# Side-chain swaps in an antibody Fv against ThiS

The starting design was an antibody Fv modelled against the strands and adjoining loops of ThiS, a sulfur carrier protein from Gammaproteobacteria. All structures and binding outcomes were computed, not measured.

Target: MQVWFNDEPLQCAEATSVAALLTQLEQHQPGVALALNQHILPRERWEHHLLQEGDQILLFQVIAGG

Starting design: VH: QVQLQQPGAELVRPGASVKLSCKASGYFFLARAMNWFKQRPDQGLEWIGRILPFDDVVHYNQKFKDKAILTVDRSSSTAYMQLSSLTSEDSAVYYCTRVSSYTDYHNGFDYWGQGTSVTVSS VL: DVVMTQTPLSLPVSLGDQASISCRSSQTVLGSNGNTYLHWYLQKPGQSPKLLIYKVSNRYSGVPDRFSGSGSGTDFTLKISRVEAEDLGVYFCSQDLQLPPTFGGGTKLEIK

Backbone model:
């Protein structure tokens, strides 16, 4: 199936979790946040959230605050 | 198409405050840090600070931390900079601009507002 | 703060000439990941800055190939192989590895 990762098309297996995709991309790291289809997906949900055809994923760096 | 819209000019009195706006469109506002710059004719571009709309975290240039306050309104995709205690030294063009990458804030600034010319006069 | 020093301050040219602008940083702008965070912008009269080159030598989308960047350490160069009228304006180098991000004082490219 196809998803969109940071505005680029990406092929992944059916029933791929958000966490599994990020691990494949070597992007499952601290200091990032994720939006799925224009809504923030909290990190605690990445492990079990299964991607669907056409999902739009934005992974972006969080600025560390004081 | 990415756009950052700023008002063209503000005329203000010494000692007052002004709140400059930067309305973003064409991208996911929460995911890109918004940066603010001051430009005077003979002094080039000075970085004032940046805010990430996702979590409201701000980093200030130490030079401006008592001069500027950066905020966002997520519902309108608008960044704001309030300048306080205005003097003639604050007369400048002020730009908003976004980081060019989601995941590397060091790749430069790819879209800039057209700038707001602030004139402080008595 | 990292000081960015540009030379020349003014560069008069004829159309079709090659132009070369130098930028020197007061300290390294090489990140731990091996990227060098040195960028070039053009500000045309009455306009905001536009990104031309990022990380020394990468042309931003839509920038013509007559623009090239090079350099290492603290010494960097922007070259324009054949100057056209739309290339006129003020060129800035910049670093954004270290806070605050800083800009050079600018080089005005103008017709002689």
């Amino acid at each position: 199936m196809q998803v969109w990762f940071n505005d680029e098309p990406l092929q992944c297996a059916e029933a791929t979790s958000v966490a599994a995709l990020l691990t494949q991309l070597e992007q499952h790291q601290p200091g990032v946040a994720l939006a799925l289809n224009q809504h923030i997906l909290p990190r605690e949900r990445w492990e079990h959230h299964l991607l669907q055809e056409g999902d739009q994923i934005l992974l972006f760096q969080v600025i560390a605050g004081g | 198409q990415v756009q950052l819209q700023q008002p063209g000019a503000e005329l203000v009195r010494p000692g007052a405050s002004v709140k400059l706006s930067c309305k973003a469109s064409g991208y996911f506002f929460l995911a890109r840090a918004m940066n603010w710059f001051k430009q005077r004719p003979d002094q080039g571009l000075e970085w004032i600070g940046r805010i990430l709309p996702f979590d409201d975290v701000v980093h200030y240039n130490q030079k401006f931390k008592d001069k500027a306050i950066l905020t966002v309104d997520r519902s309108s995709s608008t960044a704001y900079m309030q300048l306080s205690s205005l003097t003639s030294e604050d007369s400048a063009v002020y730009y908003c601009t976004r980081v060019s990458s989601y995941t590397d804030y060091h790749n430069g600034f790819d879209y800039w507002g057209q700038g707001t010319s602030v004139t402080v006069s008595s | 703060d990292v000081v960015m020093t540009q030379t020349p301050l003014s560069l008069p040219v004829s159309l079709g000439d090659q132009a070369s602008i130098s930028c020197r940083s007061s300290q390294t702008v090489l990140g731990s990941n091996g990227n060098t965070y040195l960028h070039w912008y053009l500000q045309k009269p009455g306009q905001s800055p536009k990104l031309l080159i990022y990380k020394v030598s990468n042309r931003y989308s839509g920038v013509p190939d007559r623009f090239s960047g090079s350099g290492s350490g603290t010494d960097f160069t922007l070259k324009i192989s054949r100057v056209e009228a739309e290339d006129l304006g003020v060129y800035f180098c910049s670093q954004d590895l270290q806070l605050p991000p800083t800009f050079g004082g600018g080089t005005k490219l103008e017709i002689k």

H: and L: mark the binder's heavy and light chains, each numbered sequentially. Unprefixed residues belong to the target.

Three aromatic residues made the broadest contacts. H:Phe28 lay against Ala35, Gln38, Ile40 and Leu58, while H:Phe54 covered Ala33, Ile40, Phe60 and Val62. H:Tyr102 rested on Asn6, Leu58 and Phe60, hydrogen-bonded to Asp7, and paired its backbone with that of Gln61.

## Round 1: H:Ala33Gln, H:Phe54Val

Here H:Ala33Gln and H:Phe54Val were examined, and together they diminished predicted binding. H:Ala33 had no steady contact, whereas H:Phe54 had covered a hydrophobic patch. The variant could not be placed reliably. Valine may have been too small for that patch, though neither swap was isolated.

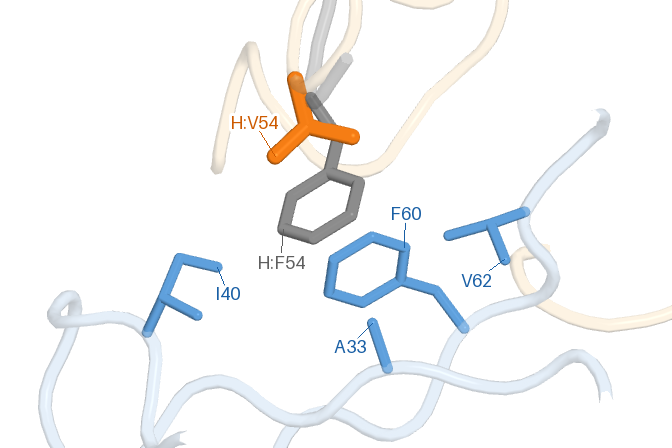
H:Phe54Val beside Ala33, Ile40, Phe60 and Val62, with the old side chain gray, the new one orange and target residues blue. Here and below, any dashes link polar atoms that lie close in one sampled model; some don't hold up in repeat predictions, and the text doesn't count them.

## Round 2: H:Phe28Tyr, H:Thr103Tyr

Introducing H:Phe28Tyr and H:Thr103Tyr lowered the predicted affinity. H:Tyr28 gained a hydrogen bond to the Gln38 backbone but lost Ile40. H:Tyr103 settled against Leu59, where threonine had only brushed the surface. The new contacts may not have repaid the lost hydrophobic packing.

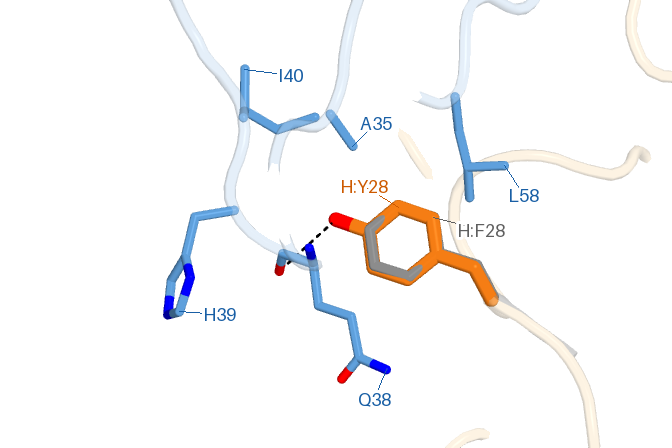
H:Phe28Tyr with Ala35, Gln38, His39, Ile40 and Leu58.

## Round 3: H:Phe28Leu, H:Leu30Tyr, H:Ala31Gly, H:Arg50Tyr

The swaps H:Phe28Leu, H:Leu30Tyr, H:Ala31Gly and H:Arg50Tyr were flagged for a possible large loss of predicted affinity. The three original CDR-H1 residues had covered a surface including Ile40, Leu58 and Phe60, while H:Arg50 had grazed Ile63. No dependable pose emerged, perhaps because so much of CDR-H1 was reshaped at once.

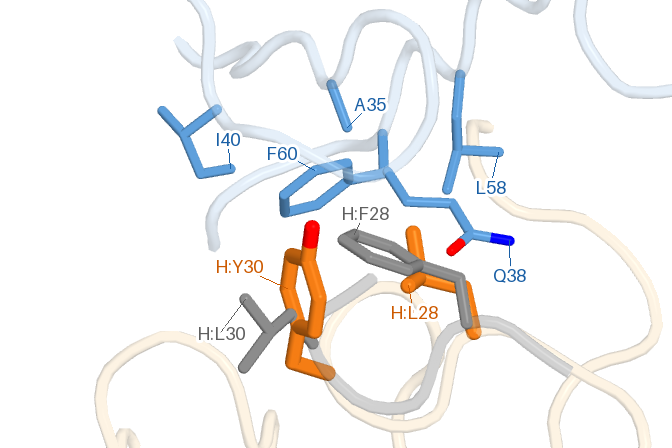
H:Phe28Leu and H:Leu30Tyr with Ala35, Gln38, Ile40, Leu58 and Phe60.

## Round 4: H:Phe28Trp, H:Asp55Glu, H:Val57Ala, H:Thr103Gly

The variant with H:Phe28Trp, H:Asp55Glu, H:Val57Ala and H:Thr103Gly was expected to bind far less tightly than the working design, still the starting sequence. Its placement was uncertain. Of the replaced residues, only H:Phe28 had packed firmly. Tryptophan might have crowded that site, or glycine might have loosened CDR-H3.

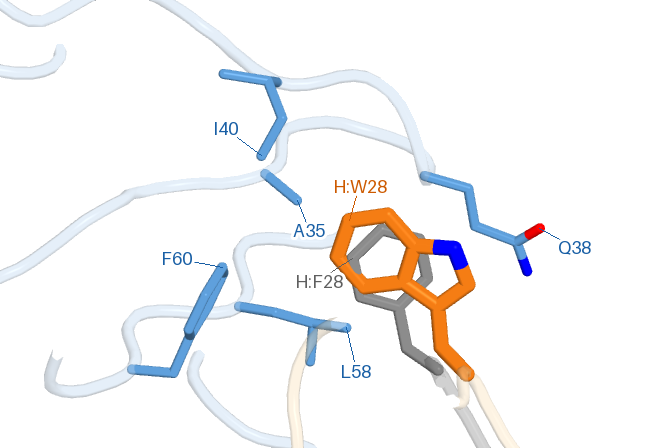
H:Phe28Trp with Ala35, Gln38, Ile40, Leu58 and Phe60.

## Round 5: H:Arg32Lys, H:Phe54Tyr, H:Tyr105His, H:Asn107Gly

The prediction for H:Arg32Lys, H:Phe54Tyr, H:Tyr105His and H:Asn107Gly read: probably a better binder. H:Tyr54 kept the same partners as phenylalanine. H:His105 still lay against Gln61 and Ile63 and added a hydrogen bond to the Gln61 backbone, while the other two positions made no steady contact before or after. The smaller polar ring plausibly suited that backbone, but no swap could be credited alone. All four entered the working design.

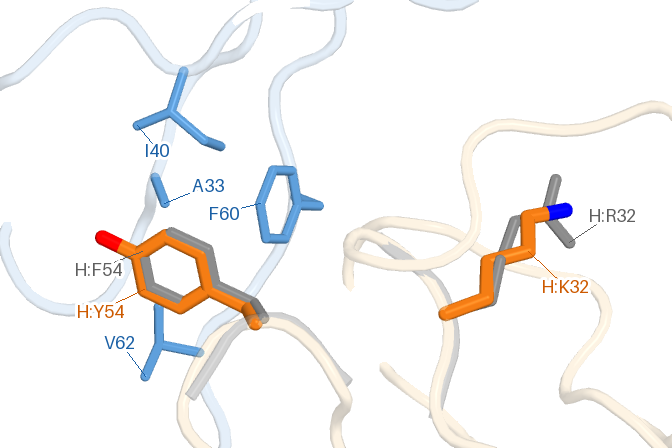
H:Phe54Tyr and H:Arg32Lys with Ala33, Ile40, Phe60 and Val62.

## Round 6: H:Leu52Pro, H:Tyr54Gly, H:Val57Ile, H:Tyr102Phe

This round examined H:Leu52Pro, H:Tyr54Gly, H:Val57Ile and H:Tyr102Phe, which greatly diminished modelled binding. No reliable complex formed. H:Leu52 had contacted Val62 and Ile63, and H:Val57 had contacted Ile63 and Gly65. Proline and glycine may have distorted their shared loop, while the set also removed the H:Tyr54 ring and the H:Tyr102 hydroxyl, the likely partner of Asp7.

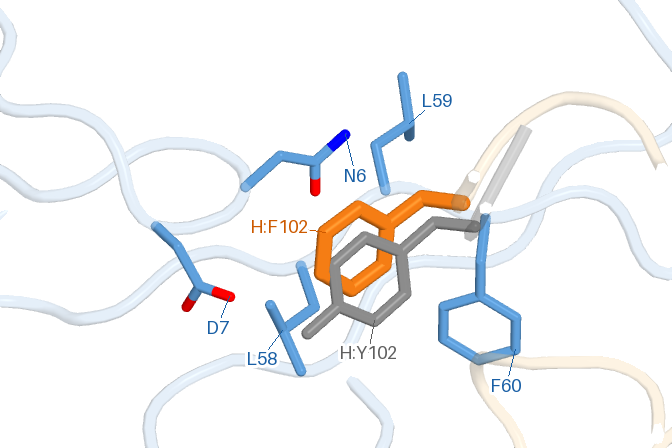
H:Tyr102Phe with Asn6, Asp7, Leu58, Leu59 and Phe60.

## Round 7: H:Ala31Val, H:Leu52Ile, H:Tyr54Val, H:Tyr102Phe

Introducing H:Ala31Val, H:Leu52Ile, H:Tyr54Val and H:Tyr102Phe sharply lowered the computed affinity and left the pose unresolved. Each original residue had touched Phe60 or Val62. Every replacement was hydrophobic, which suggested that hydrophobicity was not enough without a matching shape or the hydrogen bond to Asp7.

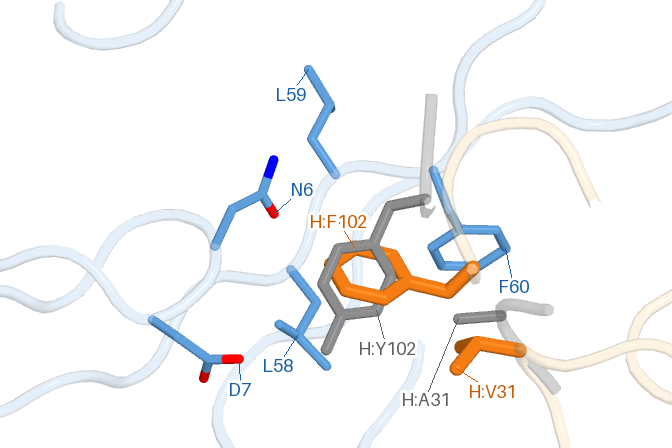
H:Tyr102Phe and H:Ala31Val with Asn6, Asp7, Leu58, Leu59 and Phe60.

## Round 8: H:Ala33Leu, H:Val99Thr

H:Ala33Leu with H:Val99Thr was flagged for a possible gain in predicted affinity. H:Ala33 had only grazed Ile63, and neither new residue contacted the target steadily. Elsewhere, H:Tyr102 gained packing against Asp7, while H:Arg50 eased off Ile63 and H:Val57 off Gly65. The contacts did not clearly explain the gain, which may have come from repositioned loops. Both swaps were carried forward.

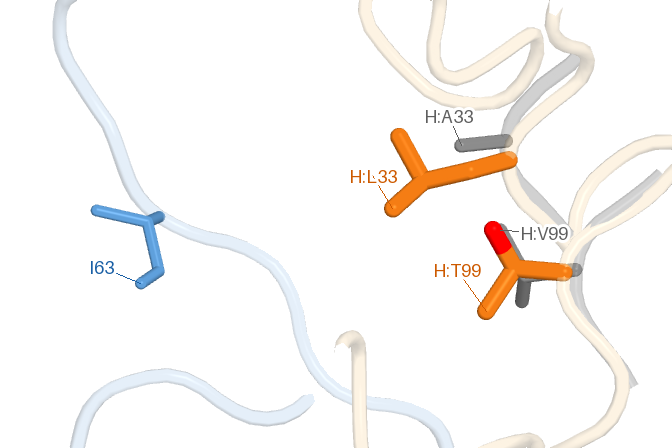
H:Ala33Leu and H:Val99Thr with Ile63.

## Round 9: H:Tyr54Leu

Taken alone, H:Tyr54Leu gave a variant predicted to bind far less tightly than the working design. Leucine kept Ile40 and Phe60 but lost Ala33 and Val62. This single swap was the clearest evidence that a broad, flat ring was needed to span the patch.

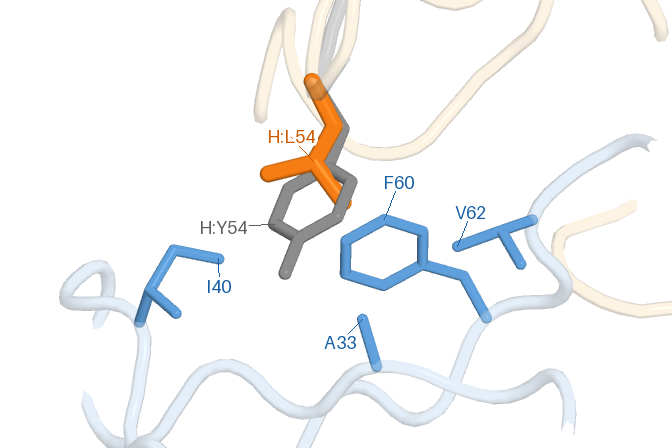
H:Tyr54Leu with Ala33, Ile40, Phe60 and Val62.

## Round 10: H:Leu30Asn, H:Tyr102Arg, H:Thr103Asp, H:His105Lys

The computed verdict on H:Leu30Asn, H:Tyr102Arg, H:Thr103Asp and H:His105Lys was probably a much worse binder. No trustworthy pose was found. H:Leu30 had covered Ile40, H:Tyr102 had lain across Leu58 and Phe60, and H:His105 had bonded to Gln61. Polar and charged replacements probably suited this largely nonpolar surface poorly, even with Asp7 available to arginine.

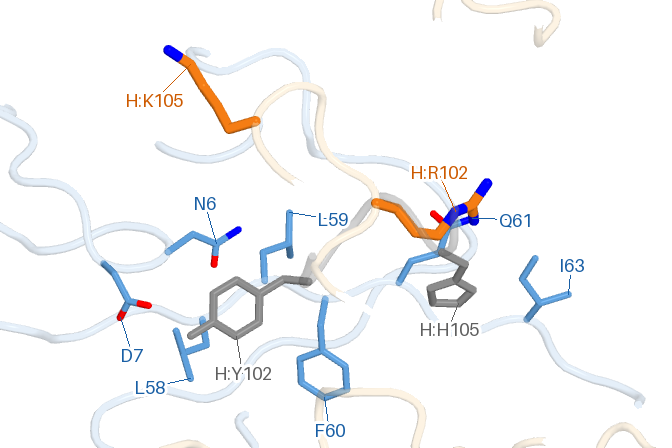
H:Tyr102Arg and H:His105Lys, laid onto the earlier design's pose, with Asn6, Asp7, Leu58, Phe60, Gln61 and Ile63.

## Round 11: H:Leu30Ala, H:Tyr54Trp, H:Tyr102Lys, H:Asp104His

Here H:Leu30Ala, H:Tyr54Trp, H:Tyr102Lys and H:Asp104His were examined. Predicted binding was greatly diminished, and the variant found no settled position. H:Asp104 had only brushed Gln61, so likelier causes were a shorter reach toward Ile40, an oversized ring replacing H:Tyr54, or the loss of the H:Tyr102 ring.

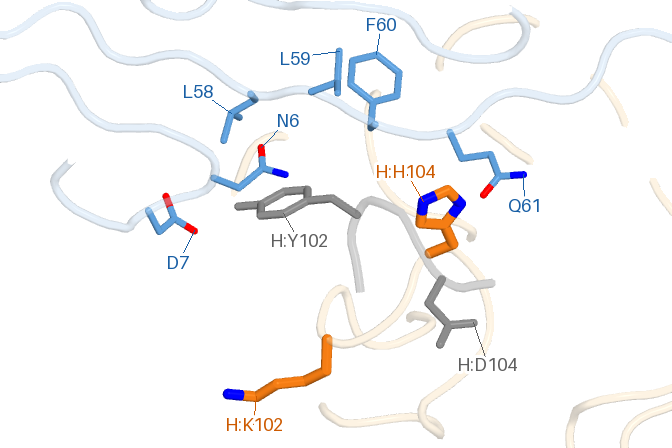
H:Tyr102Lys and H:Asp104His, laid onto the earlier design's pose, with Asn6, Asp7, Leu58, Phe60 and Gln61.

## Round 12: H:Val57Thr

Introducing H:Val57Thr kept the predicted affinity about the same. Valine had skimmed Ile63, Gly65 and Gly66, whereas threonine rested against Ile63. This peripheral position seemed to tolerate a polar group of similar size. The swap was not retained.

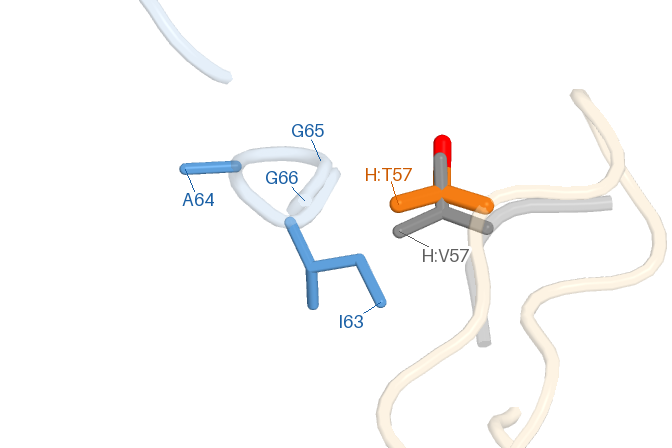
H:Val57Thr with Ile63, Ala64, Gly65 and Gly66.

## Round 13: H:Leu30Ile, H:Thr103His

H:Leu30Ile with H:Thr103His was flagged for a possible large drop in computed affinity. H:Ile30 kept Ile40. Where threonine had made only glancing contact, H:His103 met Leu59 and Phe60 and hydrogen-bonded to Asn6 and the Leu59 backbone. However, H:Phe28 lost its packing against Ile40, as did H:Tyr102 against Asp7. The local gains may have come at the expense of these anchors.

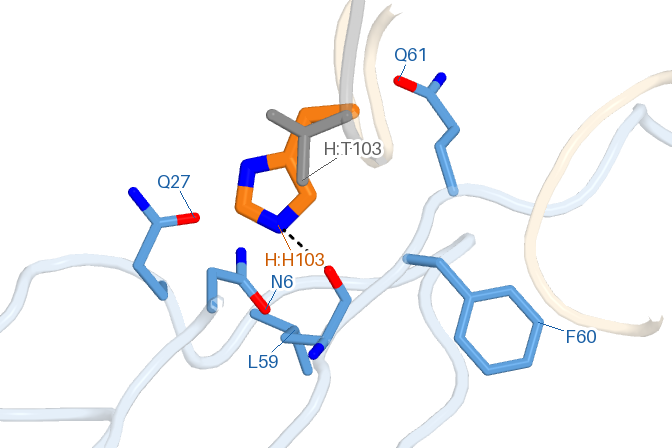
H:Thr103His with Asn6, Gln27, Leu59, Phe60 and Gln61.

## Round 14: L:Asp96His

Taken alone, the L:Asp96His variant was predicted to bind more tightly than the working design, and the swap was kept. Neither residue at this CDR-L3 position touched the target steadily, so contacts did not explain the gain. An indirect effect on neighbouring loops was possible.

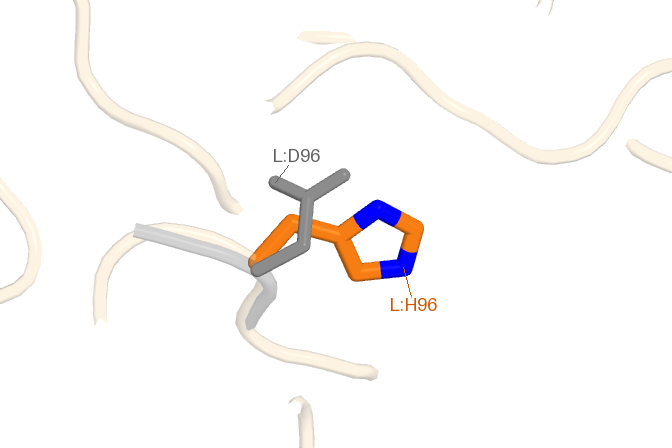
L:Asp96His, with no target residue close enough to be drawn.

## Round 15: H:Tyr54Gln, L:Leu99Phe

The prediction for H:Tyr54Gln and L:Leu99Phe read: probably a far worse binder. Like leucine before it, H:Gln54 kept Ile40 and Phe60 but lost Ala33 and Val62. The light-chain position had no steady contact either way. H:Asp55 gained hydrogen bonds to the Ile63 and Ala64 backbones, and H:Val57 reached Ala64, but these apparently could not make up for the ring.

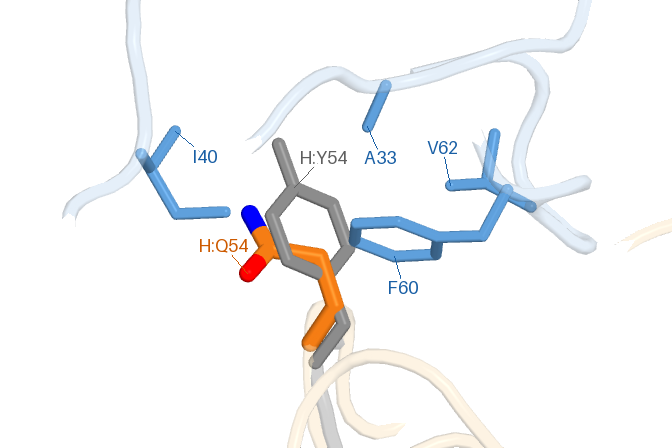
H:Tyr54Gln with Ala33, Ile40, Phe60 and Val62.

## The final design

The best design came from round 14 and was predicted to bind far better than the start, with a confidently modelled interface. It carried H:Arg32Lys, H:Ala33Leu, H:Phe54Tyr, H:Val99Thr, H:Tyr105His, H:Asn107Gly and L:Asp96His.

Final sequence: VH: QVQLQQPGAELVRPGASVKLSCKASGYFFLAKLMNWFKQRPDQGLEWIGRILPYDDVVHYNQKFKDKAILTVDRSSSTAYMQLSSLTSEDSAVYYCTRTSSYTDHHGGFDYWGQGTSVTVSS VL: DVVMTQTPLSLPVSLGDQASISCRSSQTVLGSNGNTYLHWYLQKPGQSPKLLIYKVSNRYSGVPDRFSGSGSGTDFTLKISRVEAEDLGVYFCSQHLQLPPTFGGGTKLEIK

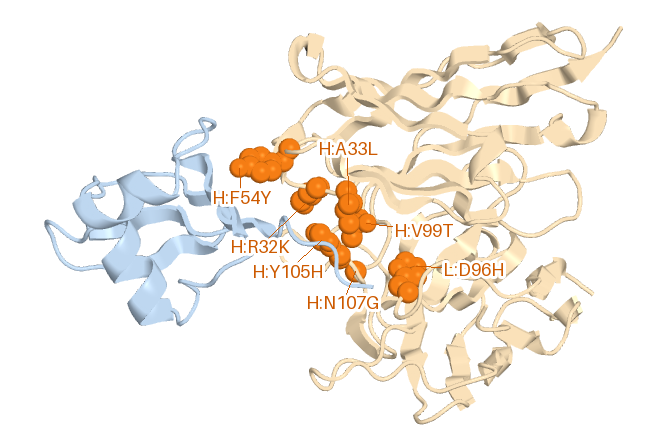
The final complex, with the target pale blue, the binder pale orange and side chains that differ from the start as orange spheres.

## What ThiS wanted from a binder

The predictions favored three aromatic anchors on the hydrophobic face around Ile40, Leu58 and Phe60. H:Phe28 covered Ile40 and Leu58, tyrosine or phenylalanine at H:54 spanned Ala33 to Val62, and H:Tyr102 combined ring packing with hydrogen bonds to Asp7 and the Gln61 backbone. Nonpolar H:Leu30, H:Ala31 and H:Leu52 filled in around them, and H:His105 offered another hydrogen bond to that backbone.

The predictions disfavored leucine at H:54, as well as every combination that put a nonaromatic residue or tryptophan there, replaced H:Phe28 or H:Tyr102, or changed H:Thr103. Extra hydrogen bonds did not rescue variants that lost anchor packing. The favored course was to preserve those rings and their contacts while varying the supporting positions, including ones that did not touch the target.